Interviewer: The target is a Fis family transcriptional regulator from Glaciecola.

Its sequence: MNKTVKKLESNLVRALTVACEQAKLEVSGFEWLTHTAEYSNFPKSLLIRCIFDDDASLHKAKDSAHDLTIIRCIHKALLNAGILLQNPKKHVLFDTEQACEREHEGNWKKRIQTRH

The starting minibinder: NNENEDENGELQEFSDEELRKKYRDAERTVREYEEDEDEDPEERMIMIEMLLPFMEMLMRILERRHQ

Modelled complex:
């Protein structure tokens, strides 16, 4: 039980690292991502937060559909790890360092806990 | 080239039953995208295009195990 969840989490982290590195090469302003999951309800509970430098760069990415580029990087990396998301867009949230600084003084742990 | 499967070793760790289930789940997902007339057609095609190589990779692993 605990060993199987640790393996799944390890595979997930490795896959998301690959996706993050690829997305950073392709999408200007994208910096890092983090995830939350409840492994009793996986993969439905998986949420991936993709973090941009500032609001302007996120806005530009959405205007040019580069937010979809990030979602595709994630979807591909998860598939290579054997993790199938039926609708990847429902699992990806976008945010910015600027917004976190403004609203939570840069405290990502607090911000993630107040945003589902 | 022939060692690309070692680089995808995470899929190799699944049992035959698990791989077949992943294949069936992916196949169902493709059909659901094909039948979803409310979704943007270009987005549907992009998602399907990622699922097909995944399904092929799963079948290739299963075929090599049973040769």
């Amino acid at each position: 039980m605990n060993k199987t969840v640790k393996k799944l989490e390890s595979n997930l982290v490795r896959a998301l690292t690959v996706a993050c590195e690829q997305a950073k090469l392709e999408v200007s302003g994208f910096e890092w991502l983090t995830h939350t999951a409840e492994y009793s309800n996986f993969p439905k509970s998986l949420l991936i937060r993709c973090i941009f430098d500032d609001d302007a760069s996120l806005h530009k990415a959405k205007d040019s559909a580069h937010d979809l580029t990030i979602i595709r990087c994630i979807h591909k990396a998860l598939l290579n790890a054997g993790i199938l998301l039926q609708n990847p867009k429902k699992h990806v949230l976008f945010d910015t360092e600027q917004a976190c600084e403004r609203e939570h003084e840069g405290n990502w742990k607090k911000r993630i806990q107040t945003r589902h | 080239n022939n060692e690309n499967e070692d680089e995808n070793g995470e899929l190799q760790e699944f049992s035959d039953e698990e791989l077949r289930k992943k294949y069936r789940d992916a196949e169902r997902t493709v059909r659901e995208y094909e039948e979803d007339e409310d979704e943007d057609p270009e987005e549907r095609m992009i998602m399907i295009e990622m699922l097909l190589p995944f399904m092929e990779m799963l079948m290739r692993i299963l075929e090599r195990r049973h040769q």

All structures and binding effects here are computed, not measured.

What does L51K do, given that binder L51 rests against target L79?

Designer: It brings a large predicted loss, with no reliable binding pose. A charge is probably poorly tolerated against that nonpolar leucine.

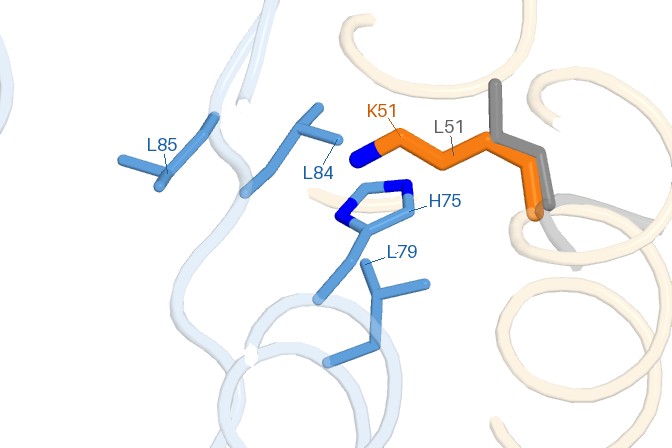
L51K near target H75, L79 and L84, with the old side chain gray, the new one orange and target residues blue. In every panel, a dashed line is a polar contact in that particular model; only those that persist from model to model count as bonds in the text.

Interviewer: In Y33T+M50Y, Y33 starts out hydrogen-bonded to the target's Q86 backbone, and M50 lies against its R72 and H75.

Designer: The pair scores below the reference, the best design so far. The binder sits differently, with Y50 against target L8, F42 and I83, and T33 making no lasting contact. The ring may favor another patch, but the mutations' effects can't be separated.

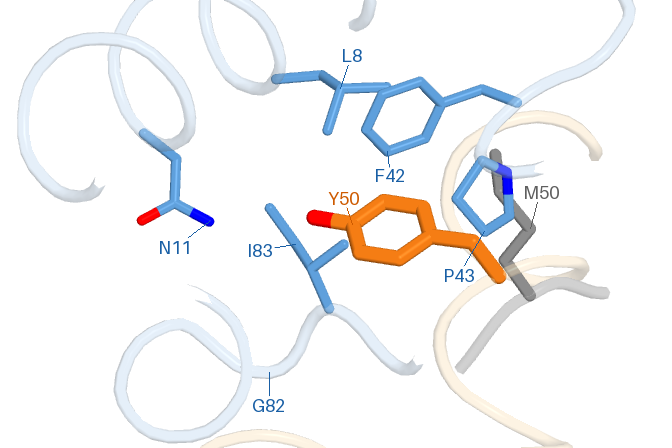
M50Y in the variant's pose, near target L8, F42 and I83.

Interviewer: What about L51Y, at the contact with target L79?

Designer: It is predicted to weaken binding. Y51 trades that contact for packing and a hydrogen bond with target H75, plus a bond to the target's L85 backbone. These apparently don't make up for leucine's nonpolar fit.

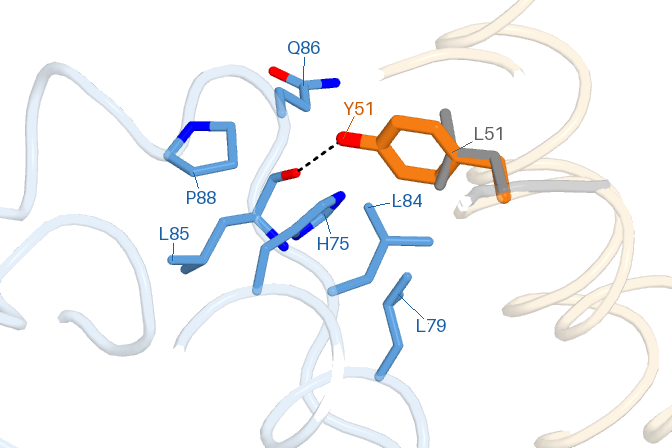
L51Y among target H75, L79 and L85.

Interviewer: K22 hydrogen-bonds to the backbone of target G82. How does K22R fare?

Designer: It scores about level with the reference, so K22 stays. Arginine makes the same bond, suggesting that either long, positive side chain serves.

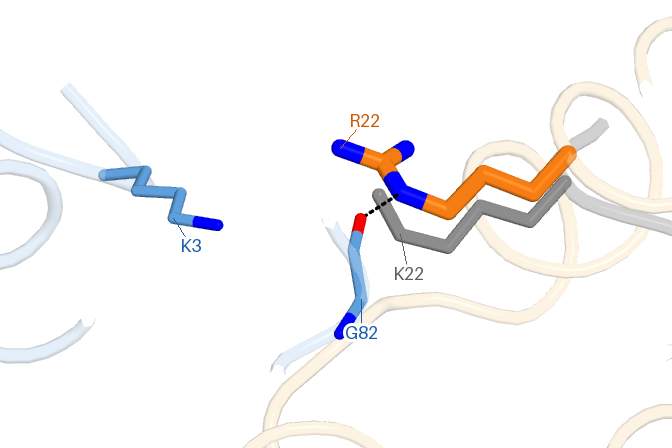
K22R with target K3 and G82.

Interviewer: And F54L, where the phenylalanine leans on target L79?

Designer: That is computed to be highly unfavorable, and the pose becomes uncertain. Leucine is also hydrophobic, so the ring's size or shape probably matters.

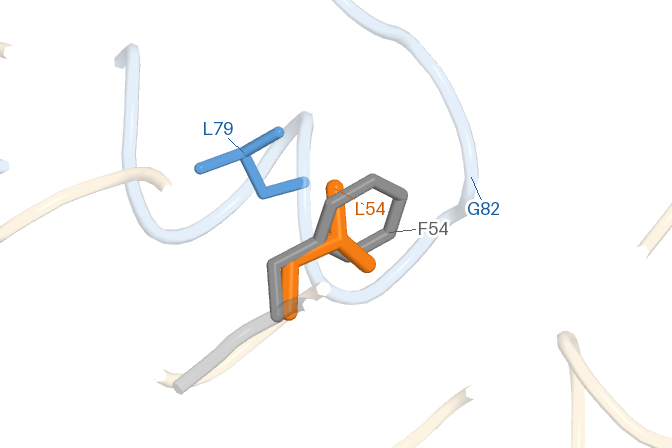
F54L overlaid on the reference pose, beside target L79 and G82.

Interviewer: E10 touches target N11 and A81 and forms a salt bridge with its R14, while E13 pairs with target K7. What does E10M+E13Y do?

Designer: It is expected to reduce affinity. M10 keeps only the N11 contact, and Y13 just grazes K7. Losing the bridge to R14 may contribute, though neither mutation is isolated.

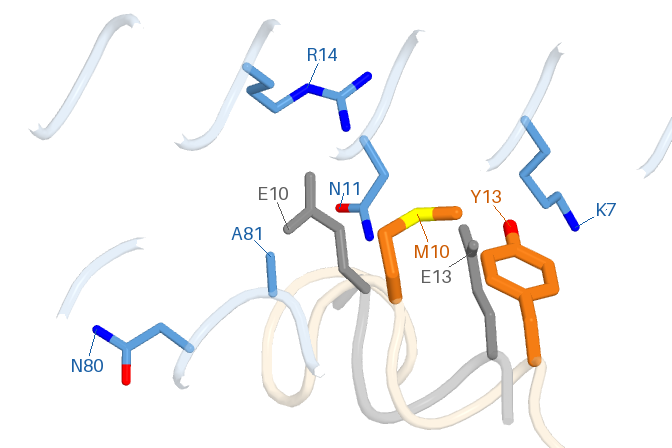
E10M+E13Y near target K7, N11 and R14.

Interviewer: M50V+L51H changes the methionine against target R72 and H75 and the leucine against target L79.

Designer: It scores far below the reference and yields no dependable pose. A shorter side chain beside a more polar one plausibly disrupts the packing of binder helix 3.

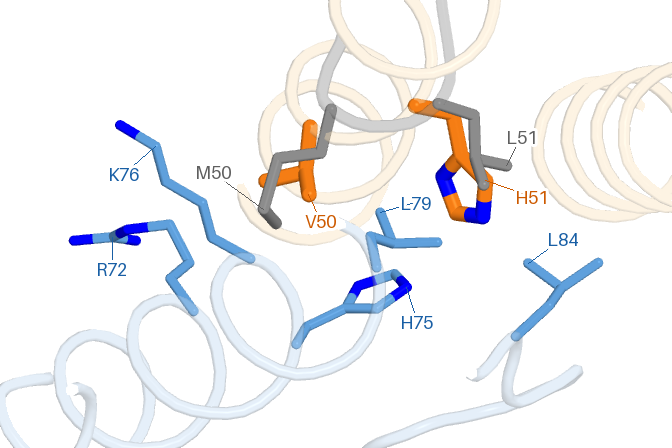
M50V+L51H facing target R72, H75 and L79.

Interviewer: E13K reverses the charge that pairs with target K7. What happens?

Designer: There is a predicted gain, and this design becomes the reference. The contacts don't explain it: the salt bridge disappears, and K13 sits near the target's R14, which is also positive.

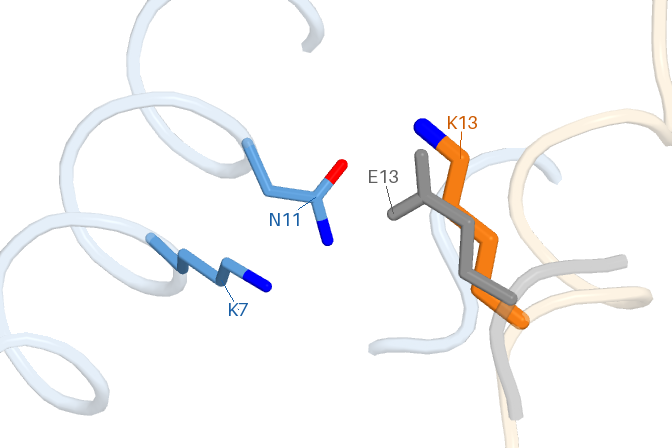
E13K beside target K7 and N11.

Interviewer: With K13 in place, what about E10S+F14L? E10 contacts target N11, R14 and A81, and F14, in a binder loop, covers target G82.

Designer: The predicted loss is large. S10 only brushes A81, and L14 has no stable contact. Binder L11 reaches target G82, binder M47 reaches target P88, and K13 is no longer near R14, but this apparently cannot offset the lost contacts.

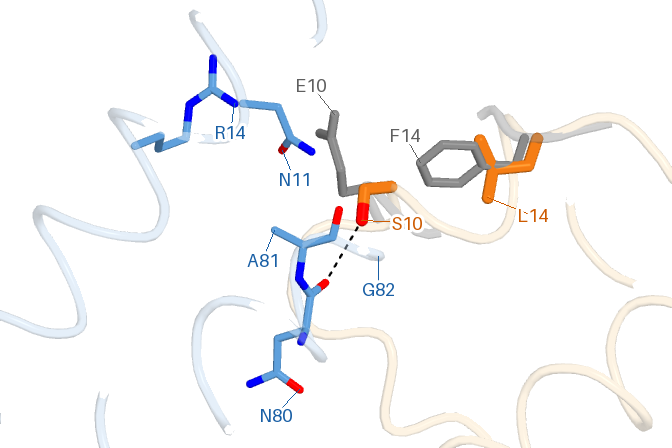
E10S+F14L with target R14, A81 and G82.

Interviewer: And F14V+M47Y, replacing the ring on target G82 and the methionine against target H75?

Designer: That is predicted to weaken binding sharply. No trustworthy pose emerges, so the contacts can't tell us which mutation matters more.

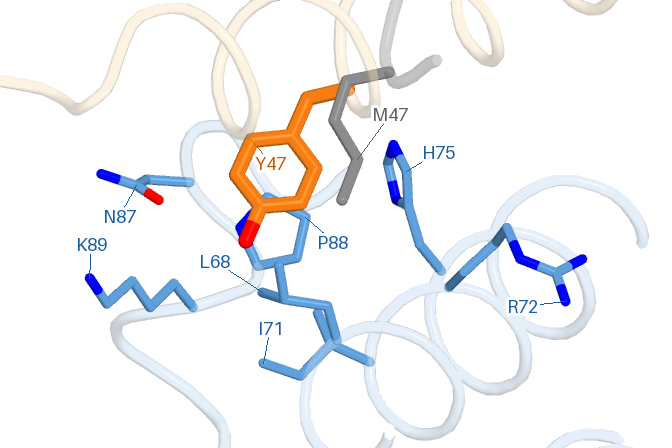
M47Y among target I71, H75 and P88.

Interviewer: How does F14L fare alone, at that contact with target G82?

Designer: It scores far below the reference. L14 makes no steady contact, and binder E10 leaves target A81, although binder E7 picks up target N80. Glycine has no side chain, so a broad ring may cover its backbone in a way smaller residues cannot.

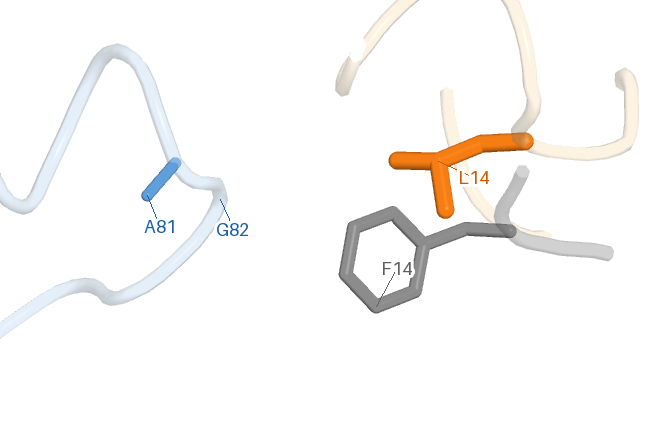
F14L beside target A81 and G82.

Interviewer: In N8G+L51A, the asparagine originally skims target N80, and the leucine meets target L79.

Designer: The pair is expected to reduce affinity greatly, and no clear pose is found. Given the other mutations at binder position 51, lost leucine packing is a likely cause, though glycine could also loosen helix 1.

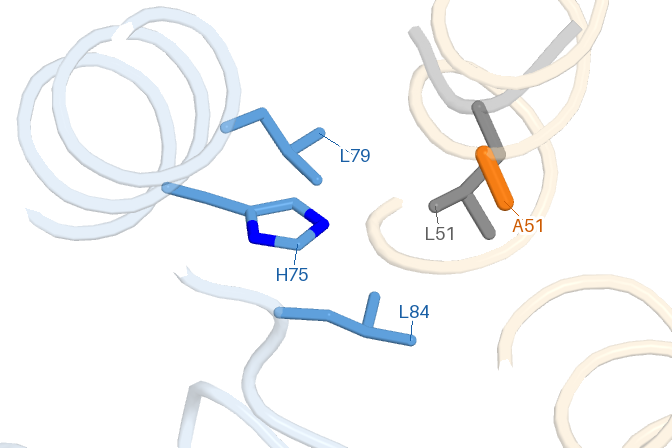
L51A near target H75, L79 and L84.

Interviewer: What about G9V+T29I? G9 has no regular partner, and T29 touches target Q86.

Designer: It is computed to be favorable, and both mutations join the reference. I29 contacts target L84 as well as Q86, while V9 still has no partner. Binder N8 and L11 engage target N80, and binder R28 hydrogen-bonds to Q86. Meanwhile, E10 leaves target N11 and A81, and M50 leaves target R72. Isoleucine's added nonpolar contact may help, but valine could contribute indirectly.

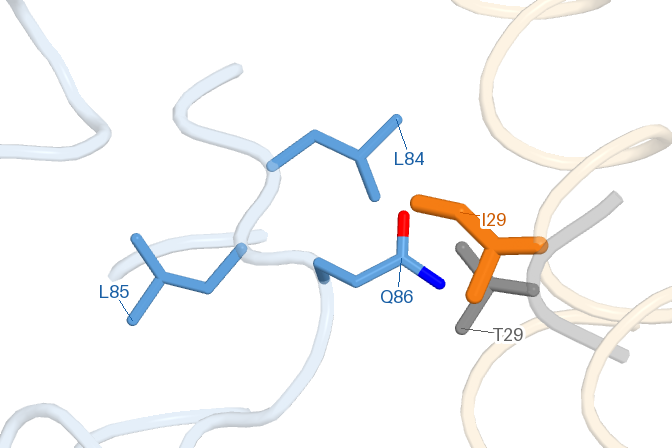
T29I alongside target L84, L85 and Q86.

Interviewer: E10 still has its salt bridge to target R14. What does E10Y do?

Designer: It gives a predicted loss. Tyrosine lies against R14 and hydrogen-bonds to it, but lacks a negative charge. That charge seems useful, consistent with the designs containing E10M and E10S.

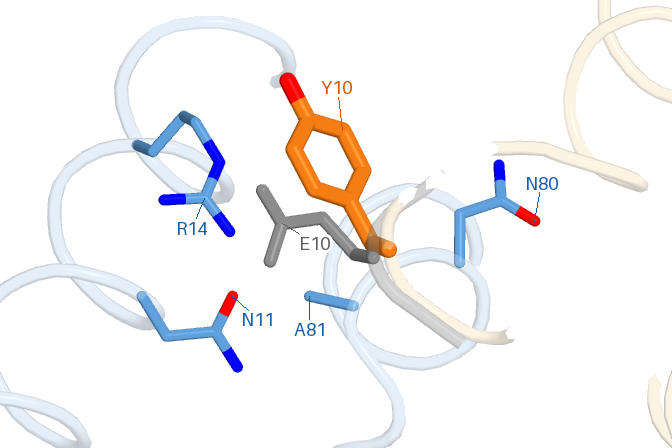
E10Y with target N11, R14 and A81.

Interviewer: And E7D, where the glutamate has no persistent target contact?

Designer: Predicted binding is essentially unchanged, so E7 stays. D7 touches target N80, which seems to add little.

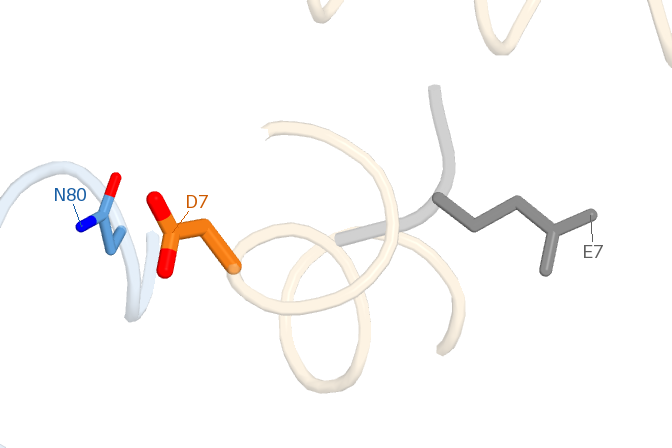
E7D in the variant's pose, near target N80.

Interviewer: Y33A replaces the tyrosine that hydrogen-bonds to the target's Q86 backbone. How does it fare?

Designer: It is expected to enhance affinity and is kept. A33 has no steady contact itself, but binder E42 now meets target L68, binder E49 forms a salt bridge with target R72, and M50 returns to R72. Removing the ring may let helix 3 settle better. Y33T also removes it, but there the accompanying M50Y could mask any benefit.

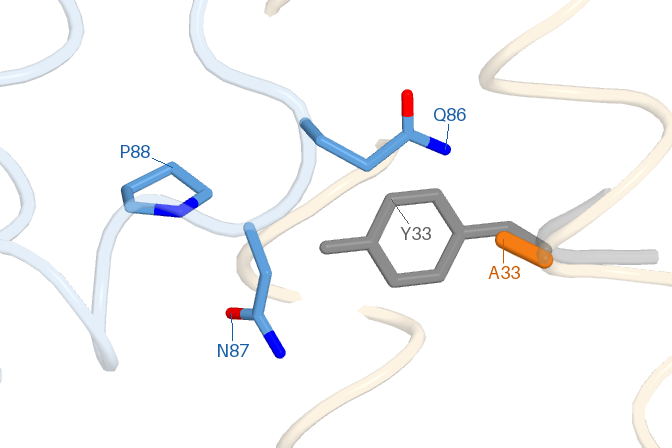
Y33A near target Q86, N87 and P88.

Interviewer: Which design is best overall?

Designer: G9V+E13K+T29I+Y33A, which scores far above the start and has a confidently predicted interface.

Its sequence: NNENEDENVELQKFSDEELRKKYRDAERIVREAEEDEDEDPEERMIMIEMLLPFMEMLMRILERRHQ

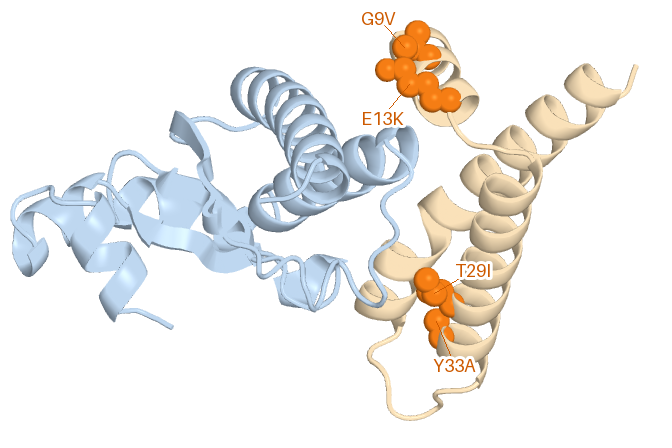
The whole complex, with the target pale blue, the binder pale orange and the G9V+E13K+T29I+Y33A side chains as orange spheres.

Interviewer: What does this target want from a binder?

Designer: The predictions favor well-fitted hydrophobic cover over target L79, G82 and L84, with leucine at binder position 51 and phenylalanine at 14 and 54. Around that core, they favor glutamate at 10 for target R14, and accept lysine or arginine at 22 for the G82 backbone.

They also favor lysine at 13, alanine at 33, and valine at 9 together with isoleucine at 29. Binder M47 and M50 remain at the interface, though neither is changed alone.

They argue against charged or polar replacements at 51, trading either phenylalanine for a smaller aliphatic residue, and neutralizing E10. Not every polar contact needs preserving: replacing E13 or Y33 can remove one and still bring a predicted gain.